The target was a histidine kinase from Sporomusaceae, possibly a single domain of it.

Target sequence: MINDVQDVKDVAKEKSRQLNCEIDKELKLQERLNRIAHDLRDAVDMTIEMRQQSPQSKGEVTRLWENFLGQFLGYIKHRSKESKDNLLSGISWTRMKLF

Starting minibinder sequence: EEEEEEEEEEIIILAELVRQLFRQLLQQYLERAYERYRRAGPGNEEARRKLEQAEDAVADLLRAINRAIRRFKAEELKKKKQ

In silico complex, binder last:
């Protein structure tokens, strides 16, 4: 049956396309995470420079980091409850290379 | 009751995971700073000063992370008691 052969080819093509889509999504996420890591490194560099140029700004710079971390924690908690999934569970921080 | 205890544990676990993430970030930053200092060689006063500045900043940031974590946990526990 010619239709049977074509059906097998259609299923295989769809599975290959789905796998490529998943790989593409993973690569885009990795690229985004790389940019975030770069920005975090830049933020630490800026923190050091601000503290050097204006030692009296140490408290203000620290508060900026505290506010950022608080907002990040709140967002992850909110999204984790929305998705009913602990978004950070299973992550190995020891294996994470940010720089 | 059982749901409250489980959600409280999730909040604590989430806060600890985020703390470990930024602790690892700062540790890796310091490791790179130490490598730059080691490559500059002994006697390079500018490299030593840059390393000390990085150590000071990282120490302050670690304290900021701990403060943010404590504040987050306190606020979440306060919400649950109301």
């Amino acid at each position: 049956m010619i239709n049977d052969v074509q059906d097998v080819k259609d299923v295989a093509k769809e599975k290959s396309r789905q796998l490529n889509c998943e790989i593409d999504k993973e690569l885009k996420l990795q690229e985004r995470l790389n940019r975030i890591a770069h920005d975090l490194r830049d933020a630490v560099d800026m923190t050091i420079e601000m503290r050097q140029q204006s030692p009296q700004s140490k408290g203000e710079v620290t508060r900026l980091w505290e506010n950022f971390l608080g907002q990040f924690l709140g967002y992850i908690k909110h999204r984790s409850k929305e998705s009913k999934d602990n978004l950070l569970s299973g992550i190995s921080w020891t294996r994470m290379k940010l720089f | 009751e059982e749901e409250e205890e489980e959600e409280e544990e999730e909040i604590i676990i989430l806060a600890e995971l985020v703390r470990q993430l930024f602790r690892q970030l700062l540790q890796q930053y310091l490791e790179r700073a130490y490598e730059r200092y080691r490559r500059a060689g002994p006697g390079n006063e500018e490299a030593r000063r840059k390393l000390e500045q990085a150590e000071d900043a990282v120490a302050d940031l670690l304290r900021a992370i701990n403060r943010a974590i404590r504040r987050f946990k306190a606020e979440e526990l306060k919400k649950k008691k109301q």

All structures and binding outcomes here were computational estimates, and none was measured.

## Mutant 1: Q24S

Q24S, in the binder's first helix, left the modelled chance of binding essentially unchanged. The glutamine had only grazed target W93 and T94, and serine made no consistent contact. A few neighbouring contacts with target W93 and L98 also disappeared, at no apparent cost. The starting design remained the running best.

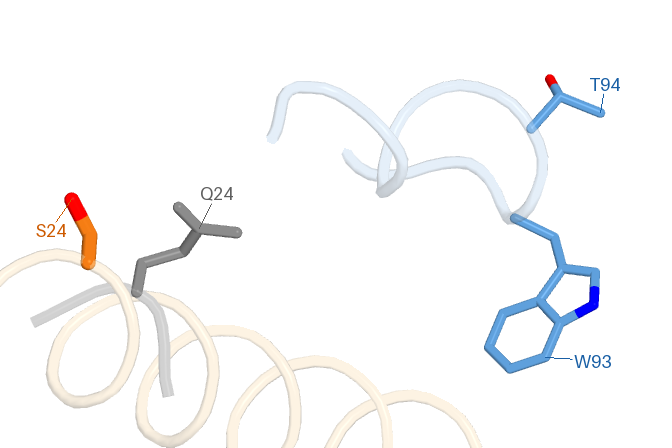
Q24S near target W93 and T94, with the old side chain gray, the new one orange and target residues blue. The close-ups each come from a single predicted structure, whose polar contacts are dashed; the text counts only contacts that most of the models share.

## Mutant 2: L61V

With L61V in the second helix, the binder was less likely to bind, by the model. Leucine had rested against target T47 and W65, and the mutant could not be placed reliably. The shorter, beta-branched valine may have lacked the reach to cover that surface.

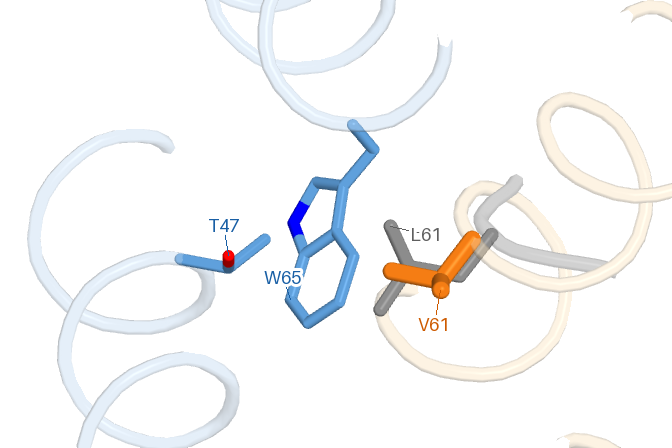
L61V beside target T47 and W65.

## Mutant 3: L17Y and A57L

Combining L17Y and A57L lowered the predicted likelihood of binding. Binder L17 had lain against target L88 and W93, with a backbone hydrogen bond to W93, while binder A57 met target I48 and R51. Either larger side chain could have crowded the interface, but the predicted complex was too uncertain to tell.

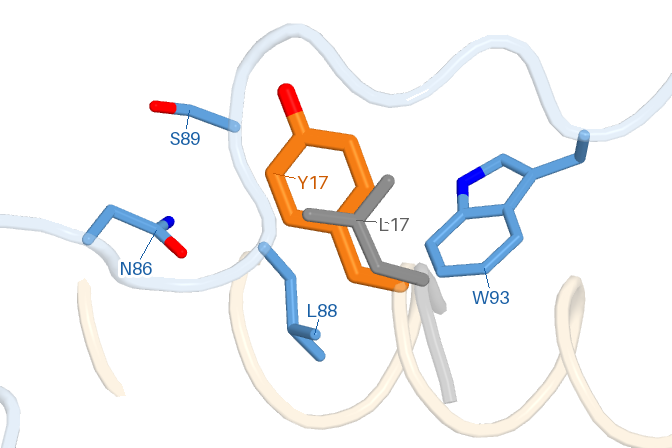
L17Y with target N86, L88, S89 and W93.

## Mutant 4: Q20E and L25I

The model judged the mutant carrying Q20E and L25I less likely to bind, and found no dependable arrangement for it. Binder Q20 had leaned on target W93, and binder L25 on target L40 and F99. A charge beside the tryptophan or altered branching in the hydrophobic patch might have been responsible.

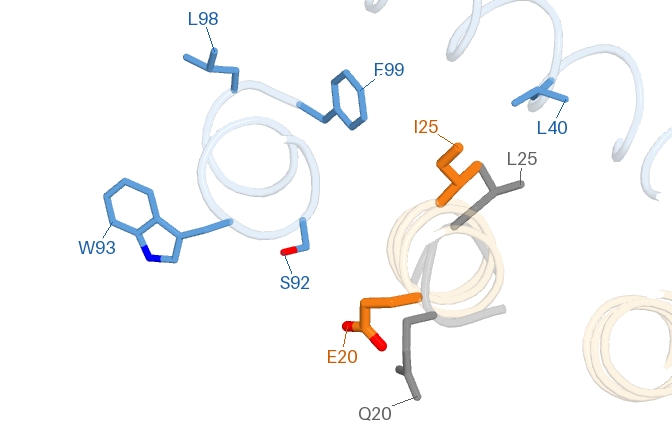
L25I and Q20E among target L40, W93, L98 and F99.

## Mutant 5: V18I and E76K

V18I together with E76K made predicted binding far less likely. Binder V18 had nestled against target F72 and L73, and binder E76 had formed a salt bridge with target K77. Extra bulk at the first site or charge repulsion at the second was plausible, though no trustworthy complex emerged to distinguish them.

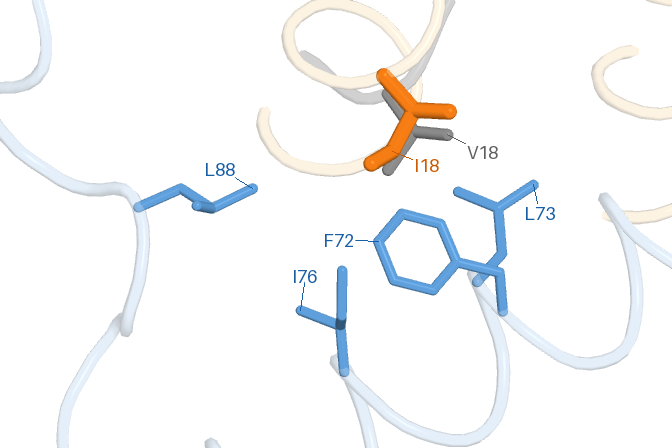
V18I facing target F72, L73, I76 and L88.

## Mutant 6: Q28I

After Q28I, the binder was less likely to bind in the model, and its placement became uncertain. The glutamine had hydrogen-bonded to the backbone of target M96, L98 and F99, at the end of that chain. Isoleucine's side chain cannot make hydrogen bonds, which probably mattered here.

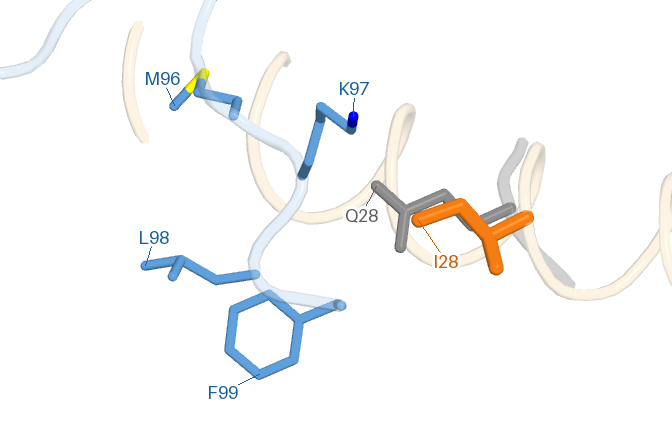
Q28I alongside target M96, K97, L98 and F99.

## Mutant 7: Y29M

Y29M made the binder more likely to bind, by the model, and became the running best. Tyrosine had touched target R41, V44, D45, I48 and F99 and hydrogen-bonded to D45, whereas methionine kept only R41 and V44. However, binder L25 now reached target R41 and V44, and binder L21 reached target F99. The flexible methionine perhaps let these leucines settle closer, outweighing the loss of several hydrogen bonds.

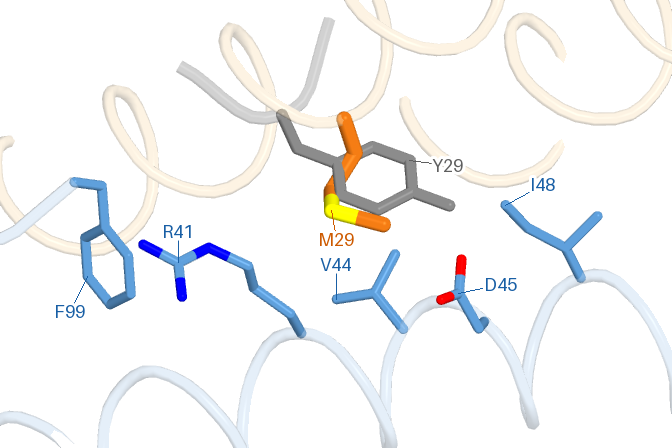
Y29M with target R41, V44, D45, I48 and F99.

## Mutant 8: L25F

Predicted binding became far less likely with L25F. Phenylalanine retained the leucine's contacts with target L40, R41 and F99 but lost V44, which binder L61 picked up. Binder F22 also lost target L40. The rigid ring seemed to disturb a patch that leucine already fitted well.

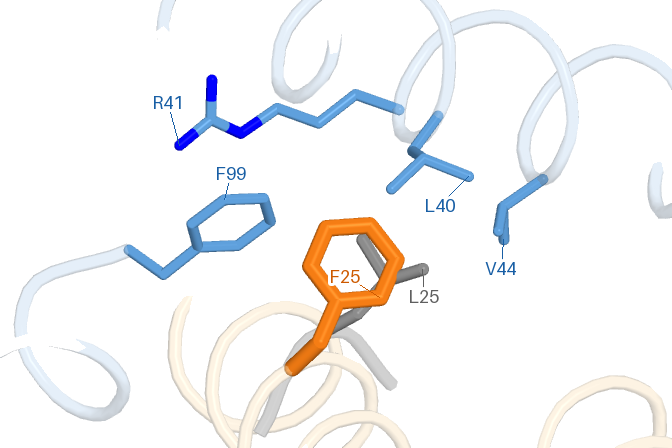
L25F amid target L40, R41, V44 and F99.

## Mutant 9: L14E and F22A

The pair L14E and F22A sharply reduced the modelled chance of binding and gave no reliable complex. Binder L14 had contacted target L73, I76, K77 and L88, while binder F22 covered target L40, W65, F68 and L69. One substitution put a charge into largely nonpolar surroundings and the other removed a large ring, so either could have been costly.

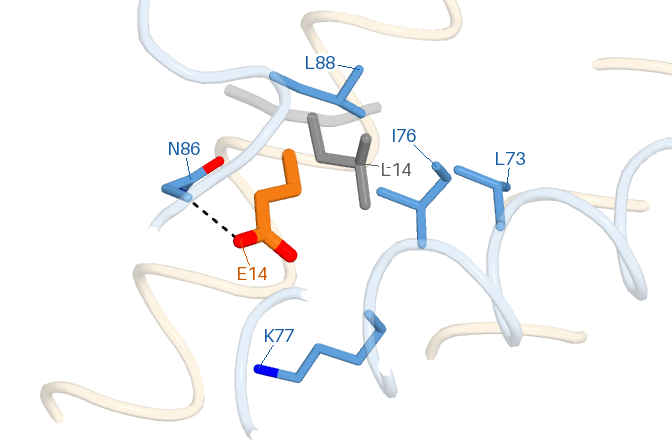
L14E near target L73, I76, K77 and L88.

## Mutant 10: M29Y and R67S

Reverting with M29Y while adding R67S left the binder far less likely to bind, by the model. Tyrosine recovered its hydrogen bond to target D45, but binder L25 lost target V44. In the second helix, serine scarcely reached target E66, with which arginine had formed a salt bridge. Both losses may have contributed.

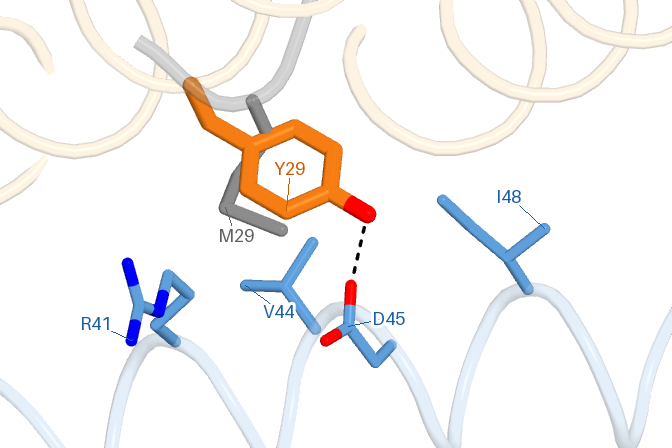
M29Y beside target R41, V44, D45 and I48.

## Mutant 11: D56N and R67Y

D56N with R67Y was also far less likely to bind in the prediction, with no dependable placement. Binder D56 had only brushed target R51, whereas binder R67 had paired with target E66. Losing the arginine's charge was the likelier cause, although it was not tested alone.

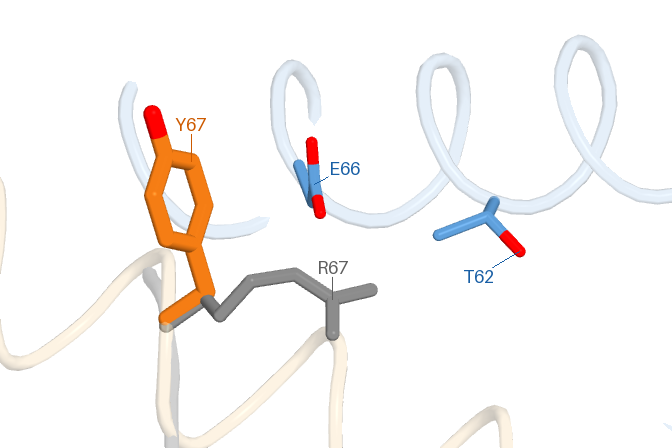
R67Y near target T62 and E66.

## Mutant 12: L17G and Q53A

L17G and Q53A together raised the modelled likelihood of binding, and both were carried into the running best. Glycine gave up the leucine's packing against target L88, I91 and W93, retaining only a glancing touch on W93. Alanine still met target Q52, and binder F22 gained target F72. Less bulk may have eased the fit, but neither substitution could be credited separately.

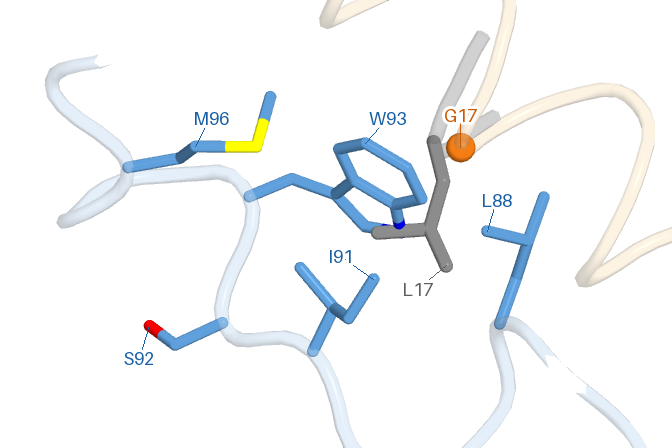
L17G with target L88, I91, W93 and M96.

## Mutant 13: L21F

The model rated L21F less likely to bind. Like leucine, the ring touched target W93 and M96, but it traded F99 for L40 and L98. Binder G17 gained a backbone hydrogen bond to target W93, while binder Q28 lost its bond to target R41. The added bulk may have shifted the target's tail unfavorably.

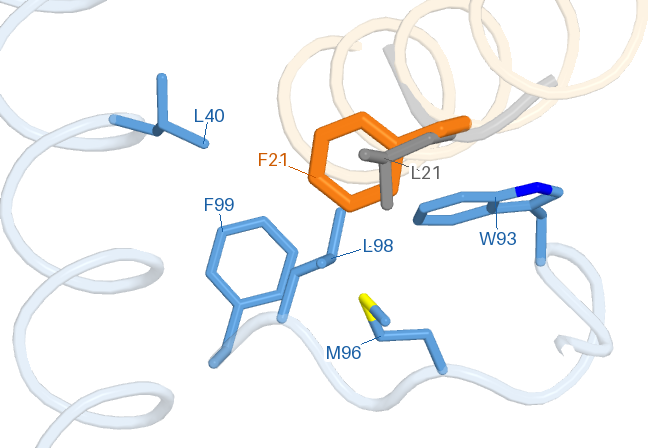
L21F among target L40, W93, M96, L98 and F99.

## Mutant 14: V18I and L61F

Pairing V18I with L61F made binding far less likely, by the model, and left the complex poorly defined. Both enlarged binder residues at hydrophobic sites, V18 against target F72 and L73, and L61 against target T47 and W65. Overpacking was plausible. V18I had now featured in two steep declines, though never by itself.

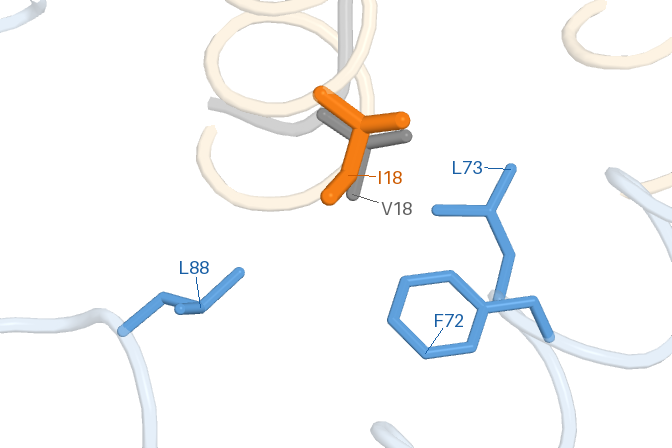
V18I against target F72, L73 and L88.

## Mutant 15: M29Y

M29Y alone made no appreciable difference to the predicted chance of binding, and the running best kept methionine. Tyrosine exchanged target R41 for D45 and I48, again hydrogen-bonding to D45. Binder Q28 lost its bond to target R41, but it and binder R32 gained bonds to the target's backbone. Methionine's advantage thus seemed to depend on context. The result also cast suspicion on R67S in mutant 10, although the background had since changed.

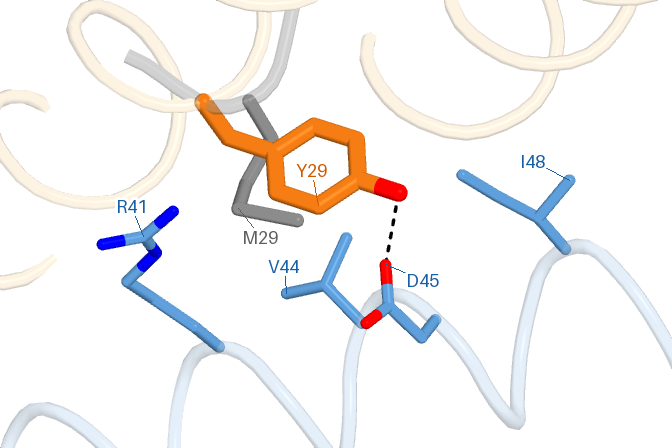
M29Y facing target R41, V44, D45 and I48.

## Mutant 16: L25F

On the current running best, L25F was less likely to bind, according to the model. This time the ring kept all the leucine's partners and added target L98. However, binder L21 lost target F99, and binder Q28 swapped its hydrogen bond to target R41 for one to the L98 backbone. Phenylalanine again appeared to unsettle its neighbours.

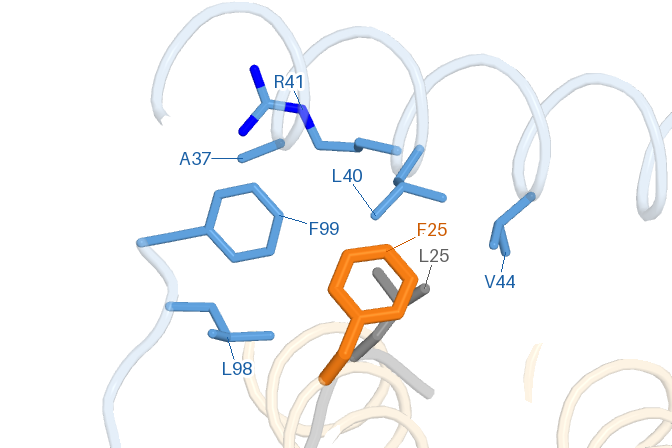
L25F with target L40, R41, V44, L98 and F99.

## Mutant 17: L14I

With L14I, the binder was more likely to bind in the model, and this became the running best. Isoleucine touched the same target residues as leucine: I76, K77 and L88. Target K77 gained a salt bridge with binder E10 and lost one with binder E76. A subtly better fit was possible, but the contacts did not clearly explain the gain.

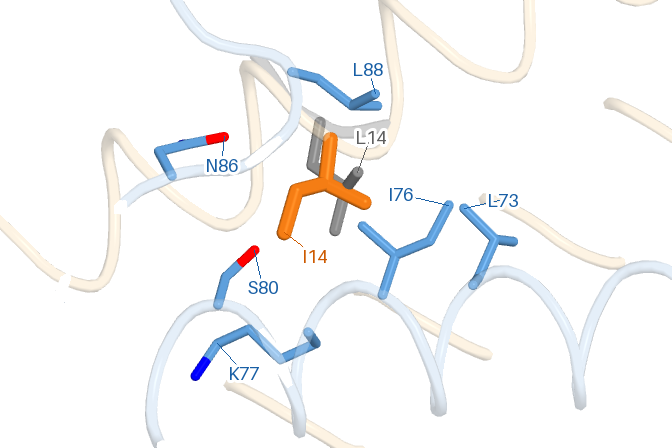
L14I beside target I76, K77 and L88.

## Mutant 18: R49E

R49E left the modelled likelihood of binding about where it was, and was not kept. Arginine and glutamate alike only skimmed target Q52, so this second-helix position was probably too peripheral for its charge to matter. Binder L61 lost contact with target T47, without evident penalty.

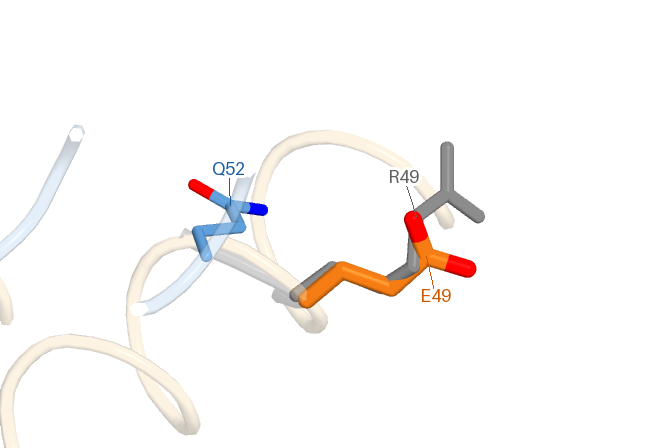
R49E near target Q52.

## What the predictions favor

The best design overall was mutant 17, carrying L14I, L17G, Y29M and Q53A. By the model, it was far more likely to bind than the starting design, and its interface was predicted with confidence.

Final sequence: EEEEEEEEEEIIIIAEGVRQLFRQLLQQMLERAYERYRRAGPGNEEARRKLEAAEDAVADLLRAINRAIRRFKAEELKKKKQ

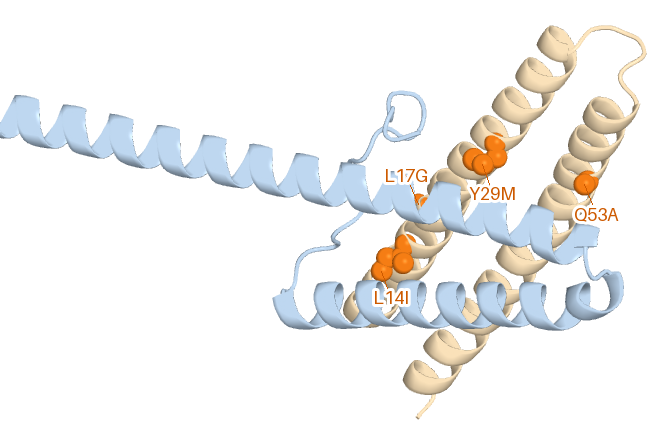
The final complex, with the target pale blue, the binder pale orange and side chains that differ from the start as orange spheres.

The predictions favored a closely fitted hydrophobic face. On the binder's first helix, this meant isoleucine at 14 against target I76 and L88, valine at 18 against target F72 and L73, and phenylalanine at 22 against target L40, W65, F68, L69 and F72. Leucine suited binder positions 21 and 25, beside target F99, and 61, against target T47 and W65. Methionine or tyrosine served at binder position 29, and small residues at 17 and 53 were favored as a pair.

Around that face, the model preferred a hydrogen-bonding glutamine at binder position 28. The final design also placed acidic binder residues opposite target K77 (E7 and E10) and R51 (D56 and D60), and binder R67 opposite target E66.

The clearest substitutions to avoid in the binder were phenylalanine at 21 or 25, valine at 61 and isoleucine at 28. Evidence from double mutants also argued, less firmly, against enlarging V18, removing the charge of R67, or stripping hydrophobic side chains from 14 and 22.